Client: What is the starting design, and how does it sit? The target is the medium/long-chain acyl-CoA thioesterase YigI from Tistrella, or possibly one domain of it.

Target sequence: MTITLAEAERLLPAHELPEFRVQDPDFEARVRASFDAQAIMRTIGAVMTLCAPGLCEIELPWSEMVTQQDGFYHGGIVGAVADSACGYACHTLMRPQTRVLTVEYKLNLMAPAVGRKLIARARVLRSGRTLSVAQCDVFGDRDGRPIFCAASQSTLIEVSEI

Starting minibinder: MTLDEIADEIIRRAKEEHGISPGDPAALYAYGGRLNEYAGDLLDEYGLDNIDSLSYVMRRVYSYFR

Structure prediction before any mutation:
Amino acid sequence: MTITLAEAERLLPAHELPEFRVQDPDFEARVRASFDAQAIMRTIGAVMTLCAPGLCEIELPWSEMVTQQDGFYHGGIVGAVADSACGYACHTLMRPQTRVLTVEYKLNLMAPAVGRKLIARARVLRSGRTLSVAQCDVFGDRDGRPIFCAASQSTLIEVSEI
Amino acid sequence: MTLDEIADEIIRRAKEEHGISPGDPAALYAYGGRLNEYAGDLLDEYGLDNIDSLSYVMRRVYSYFR
């Protein structure tokens, strides 16, 4: 018998689901301020639409400046929003007065990145003392119909503010 | 239908209706939009329409044809 993802989530006791404890009750303000200061996101018009413990969603509206030669979103742009989403998902769980830095990430582009916006939806897979791991699913919004076009996994570190 | 059964149906359509074979990444990529539409339609029909269910289904489809 095969169960759906939604059914699996309902069947697991809440305390047995992955839970993340925030270390900073003001994490949302801190994370959003960091995102707003990130010049590349402002330049391309990206907005953070979800910020919750271990979760981050960034949307990027289409514009000509983010496209590659065939009119798709450039793979590097897809990577930029996925990387930021993963970093900020992890940062929600970090201590106050810290920064988050990407150590490495891999991006798989599996379908054309198209649509009036991209949606980068990241969640933390592991939040360790030094290293965190997050996964991002990237969707194109083609006229209200999502296309799952890319996936990434990132390794990040927590560093103290200087 | 379950999410796994939906993924199996998308795989069936890809193979039987569009001639996509495992190891043919160009064909899979070219039909990616169509296959996502099939998945969205089936998810909606069965009350499973959410973005996480779409990525679950399509991740299985993409993995099958790699």
């Amino acid at each position: 018998m095969t169960i759906t993802l939604a059914e699996a989530e309902r069947l697991l006791p809440a305390h047995e689901l992955p839970e993340f404890r925030v270390q900073d009750p003001d994490f949302e303000a801190r994370v959003r301020a960091s995102f707003d200061a990130q010049a590349i996101m402002r330049t391309i018009g990206a907005v953070m639409t979800l910020c919750a413990p271990g979760l981050c969603e960034i949307e990027l509206p289409w514009s000509e400046m983010v496209t590659q030669q065939d009119g798709f979103y450039h793979g590097g742009i897809v990577g930029a929003v996925a990387d930021s989403a993963c970093g900020y998902a992890c940062h929600t769980l970090m201590r106050p007065q810290t920064r988050v830095l990407t150590v490495e990430y891999k991006l798989n582009l599996m379908a054309p990145a198209v649509g009036r916006k991209l949606i980068a939806r990241a969640r933390v897979l592991r939040s360790g003392r030094t290293l965190s791991v997050a996964q991002c699913d990237v969707f194109g919004d083609r006229d209200g119909r999502p296309i799952f076009c890319a996936a990434s996994q990132s390794t990040l570190i927590e560093v103290s503010e200087i | 239908m379950t999410l796994d059964e939906i993924a199996d149906e998308i795989i069936r359509r890809a193979k039987e209706e569009h001639g996509i074979s495992p190891g043919d990444p160009a064909a899979l990529y070219a039909y990616g939009g169509r296959l996502n539409e099939y998945a969205g339609d089936l998810l909606d029909e069965y009350g499973l329409d959410n973005i996480d269910s779409l990525s679950y289904v399509m991740r299985r489809v993409y993995s099958y044809f790699r």

Consultant: Every structure and outcome here is computed, by comparing predicted complexes, rather than measured. Residue numbers above 66 belong to the target, and lower ones to the binder unless I say otherwise.

The binder lays helices 2 and 3 across the target's strands and nearby loops. On helix 2, Tyr29 rests on the Met110 to Pro112 loop, Asn36 hydrogen-bonds to the Phe148 backbone, and Glu37 and Asp41 pair with Arg142 and Arg145. Helix 3 covers Phe139 and Phe148 with Ile51, Leu54, Ser55, Met58 and Tyr62, while Asp52 pairs with Arg121 and Arg59 with Asp137.

Client: The first trial is Y29F+G32A+I51Q+D52E. Is binding up, down or flat?

Consultant: Far down, in the prediction, with no reliable pose. Tyr29 loses its hydroxyl, Gly32 gains a methyl beside Ala111, and the acid facing Arg121 lengthens. Polar glutamine may suit Phe139 poorly compared with Ile51, but no single mutation can be blamed. The starting design stays.

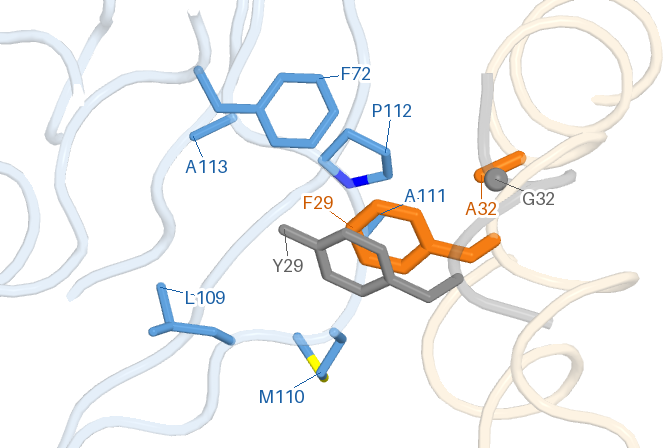
Y29F and G32A beside target Met110, Ala111 and Pro112, with old side chains gray, new ones orange and target residues blue. In every panel, a dashed line is a polar contact in that particular model; the text goes by what most predictions agree on, which may be fewer bonds.

Client: Does T2H+S55P+R59L+R66Q disrupt association?

Consultant: Yes, it is predicted to be severely disrupted, and the binder finds no dependable position. Thr2 and Arg66 only graze the target, but Ser55 and Arg59 both bond to Asp137, which neither replacement side chain can do. Proline may also distort helix 3. The set is dropped.

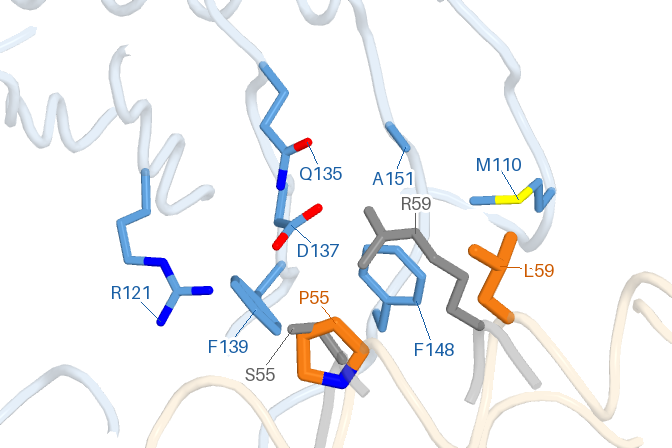
S55P and R59L near target Asp137, Phe139 and Phe148.

Client: What is the expected outcome of Y29K?

Consultant: Binding is likely impaired, so tyrosine stays. Its ring lies on Met110, Ala111 and Pro112, whereas lysine just brushes Leu109 and Met110. Leu54 gains contact with Phe148, and Tyr62 moves its hydrogen bond from the Phe148 backbone to that of Met110. This nonpolar loop seems to prefer a broad ring to a flexible, charged chain.

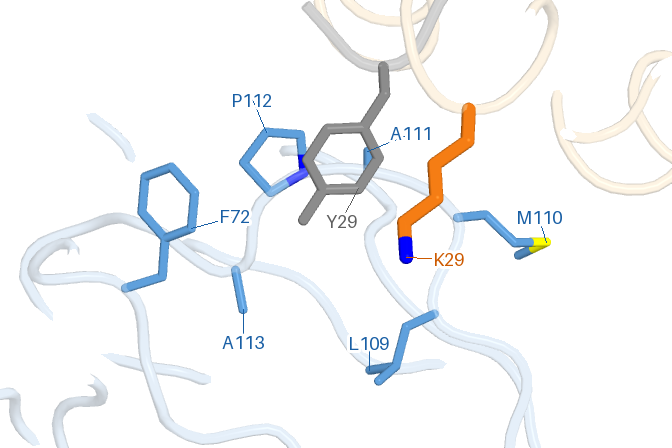
Y29K beside target Leu109, Met110, Ala111 and Pro112.

Client: Is the G33I variant a weaker or stronger partner?

Consultant: Stronger, by the prediction, and it becomes the best design so far. With no side chain, Gly33 hardly reaches Arg142 and Ile147. Isoleucine packs against both, as well as Pro112 and Val114, probably filling a largely hydrophobic gap between helix 2 and the target.

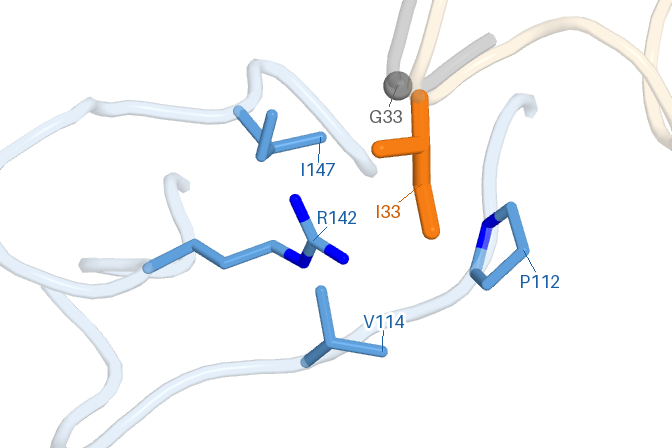
G33I among target Pro112, Val114, Arg142 and Ile147.

Client: Is I33L+E37Y+L54V+Y56H bad news for binding?

Consultant: Yes, very bad news is predicted, and the set is discarded. No trustworthy pose emerges. Tyrosine cannot keep Glu37's salt bridge to Arg142, leucine reshapes the packing at 33, and valine has less reach than Leu54 toward Phe139, Pro146 and Phe148. Tyr56 has no regular contact to lose. Their separate costs are unknown.

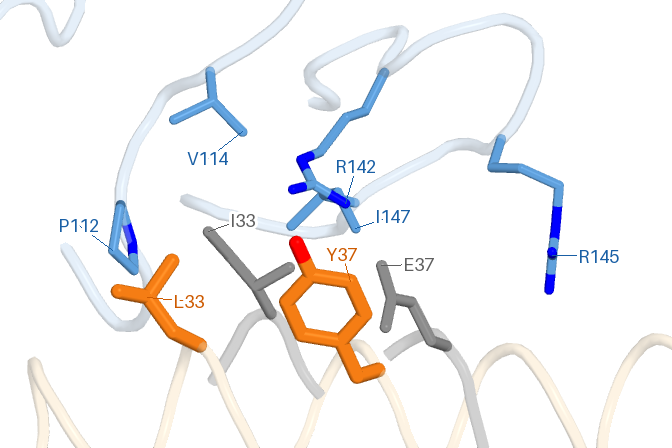
I33L and E37Y, laid onto the earlier design's pose, near target Pro112, Arg142, Arg145 and Ile147.

Client: Should I expect E37K to boost binding?

Consultant: No, expect a decline, so glutamate remains. Glu37 has a salt bridge to Arg142 and a backbone hydrogen bond to Arg145. Lysine only skims Arg145, although Gly40 picks up a backbone bond to it. A positive charge facing two arginines plausibly replaces attraction with repulsion.

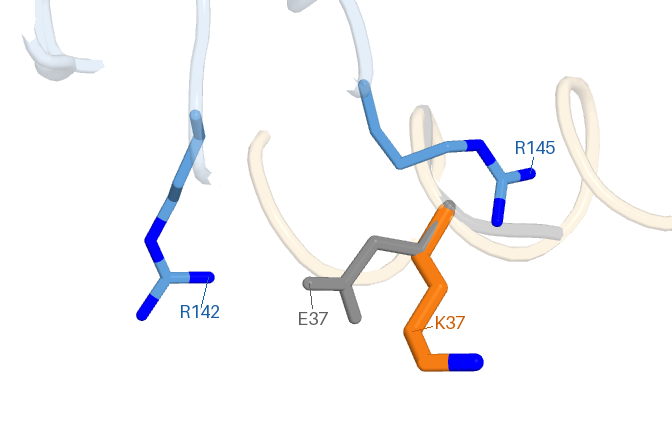
E37K facing target Arg142 and Arg145.

Client: Which way does binding go with N36V+D52M+L54F+Y62M?

Consultant: Sharply down in the prediction, without a settled pose, so none is kept. The set removes the hydrogen bonds from Asn36 and Tyr62 to the Phe148 backbone, along with Asp52's salt bridge to Arg121. Phenylalanine might also crowd Leu54's place against Phe139 and Pro146. Any of these could contribute.

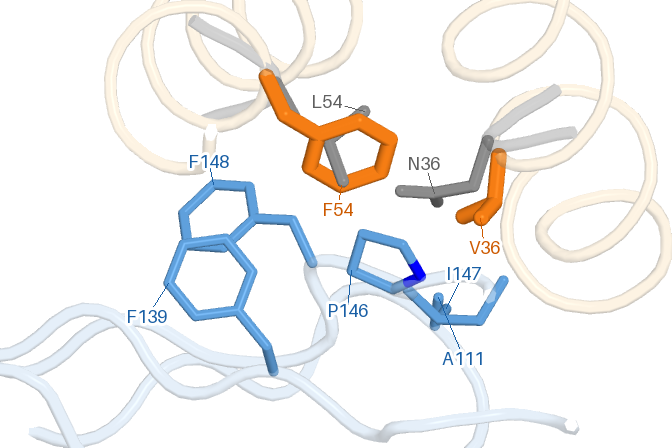
L54F and N36V, laid onto the earlier design's pose, near target Phe139, Pro146, Ile147 and Phe148.

Client: Does D41R+I51A+R59A+Y62L interfere with association?

Consultant: Yes, the modelled association suffers greatly, and the set is dropped. The salt bridges from Asp41 to Arg145 and Arg59 to Asp137 vanish. Ala51 scarcely reaches Arg121 and Phe139, and Leu62 lies on Asn108 and Met110, having let go of Phe148. The binder shifts, bringing Leu28 and Met58 onto Met110 but loosening the packing of Ile33 and Ser55.

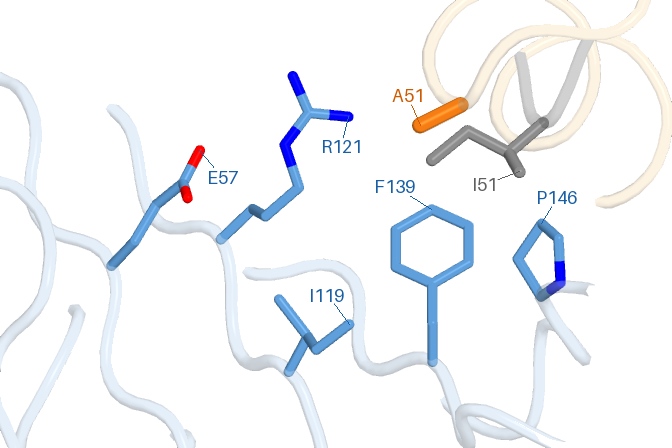
I51A near target Arg121, Phe139 and Pro146.

Client: How should I51L compare with the best design so far?

Consultant: Binding is likely improved, and leucine is carried forward. It keeps isoleucine's contacts with Arg121, Phe139 and Pro146 and adds Ile119 as the pose adjusts. The two side chains are the same size, so branching farther from the backbone probably fits this patch better.

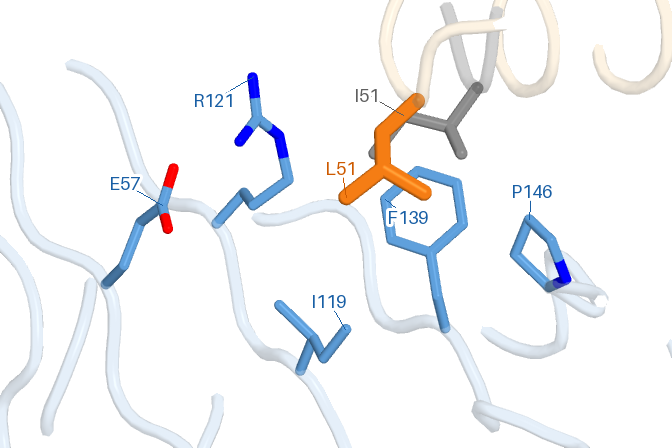
I51L among target Ile119, Arg121, Phe139 and Pro146.

Client: Does L28Y+G32A+E37D+S53G make a weaker or stronger partner?

Consultant: A stronger one is predicted, and all four are kept. Ala32 packs on Ala111, which glycine only grazed, and Asp37 pairs with Arg145 as well as Arg142. Tyr28 brushes Met110, while position 53 stays out of contact. The binder moves, so Leu54 gains Ile147, Ile33 leaves Val114, and Tyr62 leaves Phe148. Credit cannot be divided, but G32A, also in the first trial, is evidently tolerable here.

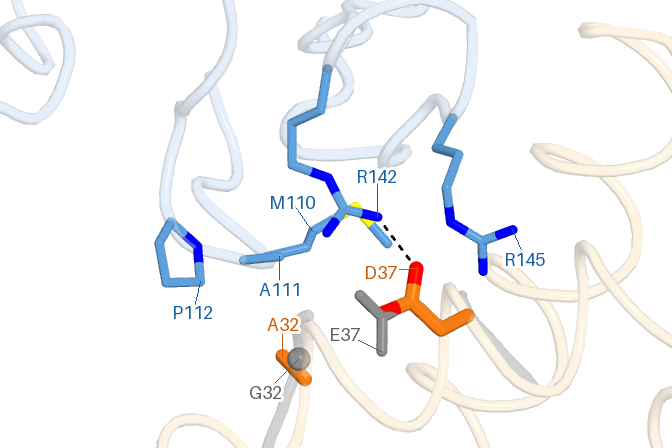
E37D and G32A near target Ala111, Arg142 and Arg145.

Client: Is R34K bad news?

Consultant: Neither good nor bad, as modelled, and Arg34 stays. Neither side chain makes lasting contact with the target, and the charge is unchanged, so there seems little for the interface to notice.

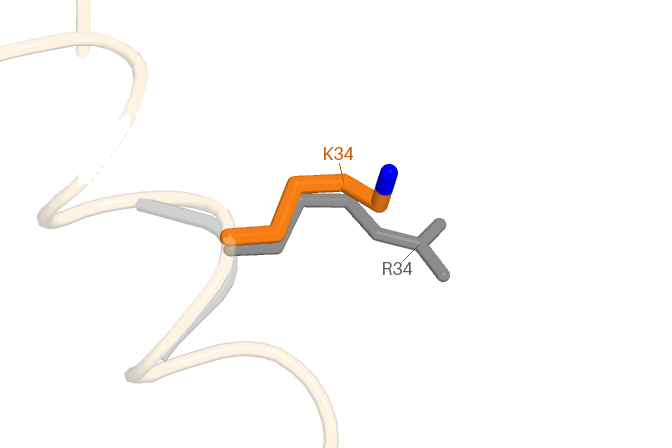
R34K, with no target residue close enough to be drawn.

Client: Should D4N+P25M+N50I+Y62W boost binding?

Consultant: Yes, a boost is likely, and this is now the best design so far. Ile50 packs on Pro146, where asparagine had no regular contact. Trp62 spans Asn108 and Met110, where tyrosine covered only Met110. Tyr29 trades its Pro112 contact for a hydrogen bond to the Leu109 backbone. Positions 4 and 25 remain off the interface, so the wider packing is a plausible cause, though no mutation is isolated.

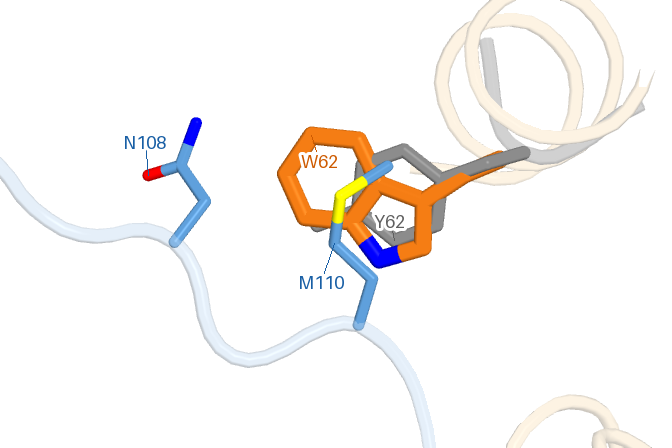
Y62W beside target Asn108 and Met110.

Client: Up, down or flat for D37E?

Consultant: Flat, in the prediction, so Asp37 stays. Glutamate keeps the salt bridge to Arg142 and loses the one to Arg145, while Ile33 regains Val114. Given the decline with lysine, negative charge seems to matter more here than length, and E37D alone may not explain the earlier gain.

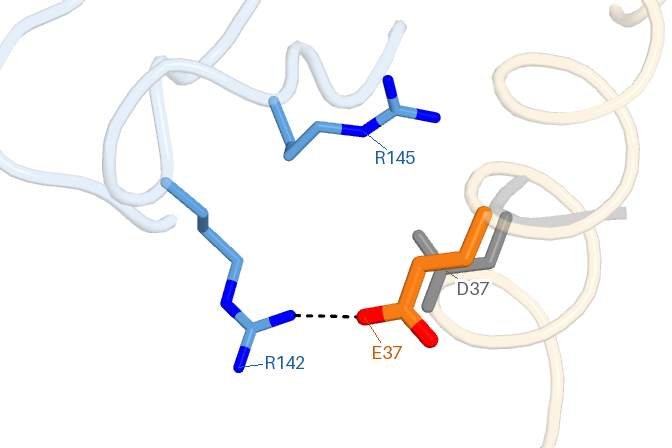
D37E facing target Arg142 and Arg145.

Client: Is association disrupted by A32S+D41E+L48K+Y56D?

Consultant: Yes, it is predicted to weaken, and the set is left behind. By now Tyr56 packs on the target's Leu12 and Pro13, and aspartate gives up that contact. Ser32 still meets Ala111, Glu41 loses a faint touch on Arg145, and position 48 stays clear of the target. The missing ring is the most visible loss, but it is not tested alone.

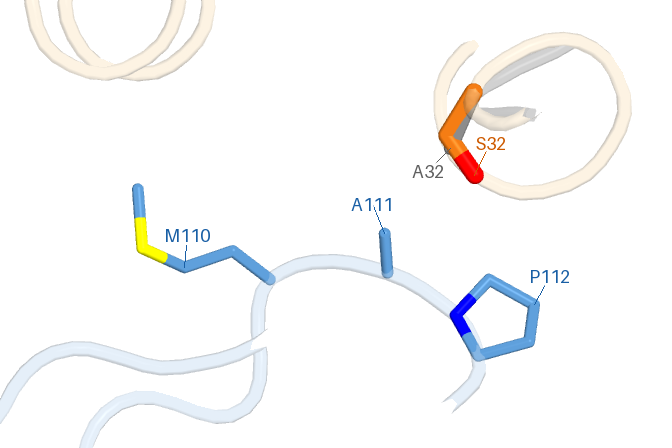
A32S beside target Met110, Ala111 and Pro112.

Client: What outcome is expected for L3I+G47A+L51T+D52N?

Consultant: Binding is likely impaired, so nothing carries forward. Thr51 keeps Arg121 and Phe139 but loses Pro146. Asp52's salt bridges to Arg121 and Arg123 give way to a single hydrogen bond from asparagine to Arg121. Those losses presumably outweigh Ile3's closer packing on the target's Leu11. Position 47 makes no steady contact either way.

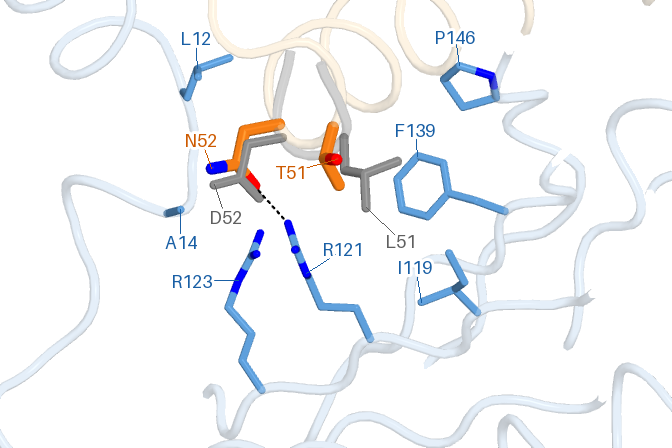
D52N and L51T near target Arg121, Arg123, Phe139 and Pro146.

Client: Is the D41N variant weaker or stronger?

Consultant: Apparently neither, in the prediction, and Asp41 is retained. Its original salt bridge to Arg145 has already faded to a light touch, which asparagine loses. That arginine now pairs with Asp37, which may make this charge dispensable. Tyr56 also slips off the target's Leu12.

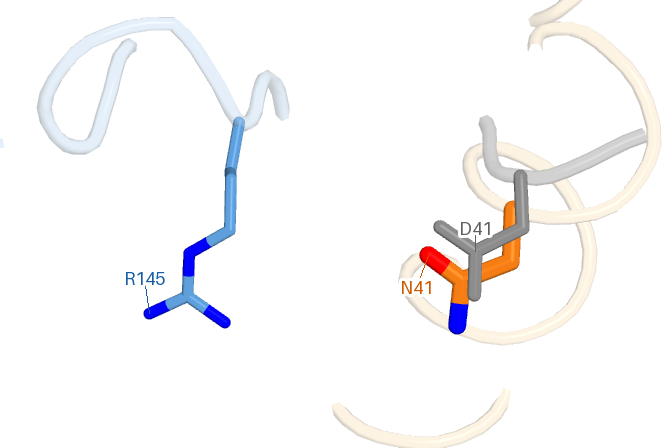
D41N near target Arg145.

Client: Does Y29W spell trouble for binding?

Consultant: No, it is predicted to be about neutral, and Tyr29 stays. Tryptophan keeps Ala111 and gains Pro112, but gives up Met110 and the hydrogen bond to the Leu109 backbone. Tyr56 again leaves the target's Leu12. Unlike lysine, either ring seems able to cover this loop.

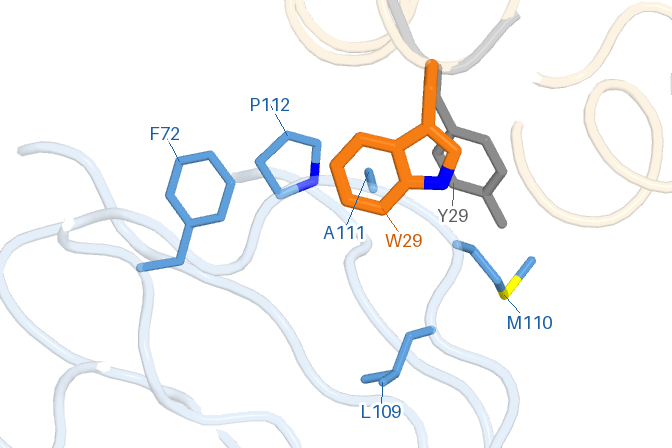
Y29W beside target Leu109, Met110, Ala111 and Pro112.

Client: Can I expect a boost from L51F+D52R+S55D+Y56H?

Consultant: No, expect a steep decline. Asp55 puts a negative charge beside Asp137, where serine made a hydrogen bond. Arg52 abandons Arg121 and Arg123 for the target's Glu9 and Pro13. Phe51 exchanges Arg121 for Ile119, and His56 loses tyrosine's packing on the target's Leu12 and Pro13. The mismatched charges are likely culprits, though all four may contribute. The set is dropped.

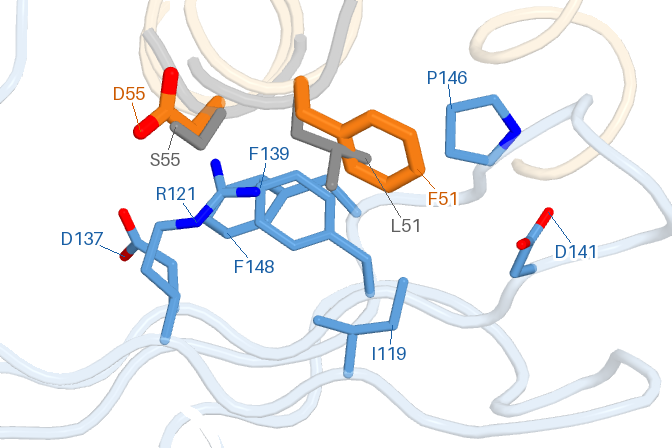
L51F and S55D near target Ile119, Arg121, Asp137 and Phe139.

Client: Which design is best overall?

Consultant: The one combining G33I, I51L, L28Y+G32A+E37D+S53G and D4N+P25M+N50I+Y62W. It is predicted to bind far better than the start, with a confidently modelled interface, although Arg66 sits near the like-charged Lys106.

Final sequence: MTLNEIADEIIRRAKEEHGISPGDMAAYYAYAIRLNDYAGDLLDEYGLDILDGLSYVMRRVWSYFR

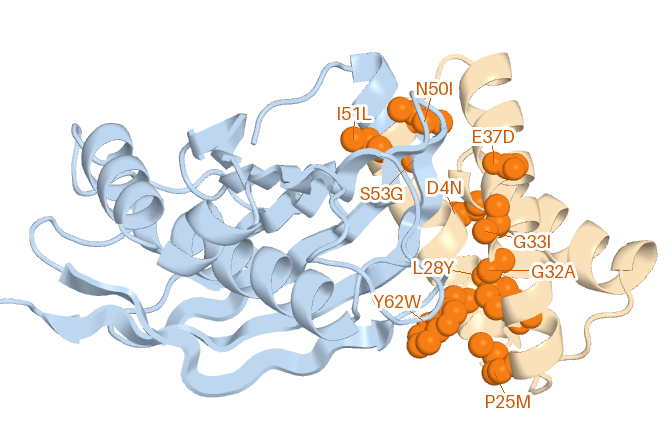
The final complex, with the target pale blue, the binder pale orange and side chains that differ from the start as orange spheres.

Client: So what does this target want from a binder?

Consultant: The predictions favor hydrophobic packing bordered by matched charges. Single mutations give the clearest guidance: an aromatic ring at 29 for the loop around Ala111, isoleucine at 33 against Pro112 and Ile147, either acid at 37 facing Arg142, and leucine at 51 on Phe139 and Pro146.

Contacts and grouped mutations suggest the rest. Ile50, Leu54 and Met58 cover the Pro146 to Phe148 stretch, and Asn36 bonds to its backbone. Ala32 fits against Ala111, Trp62 covers Asn108 and Met110, and Tyr56 reaches the target's Leu12 and Pro13. Asp52 matches Arg121 and Arg123, while Ser55 and Arg59 satisfy Asp137.

The predictions disfavor lysine at 29 or 37. Less certainly, they argue against small or polar residues at 51, losing the acid at 52, and proline or aspartate at 55. Conservative changes at 34 and 41 appear to matter little.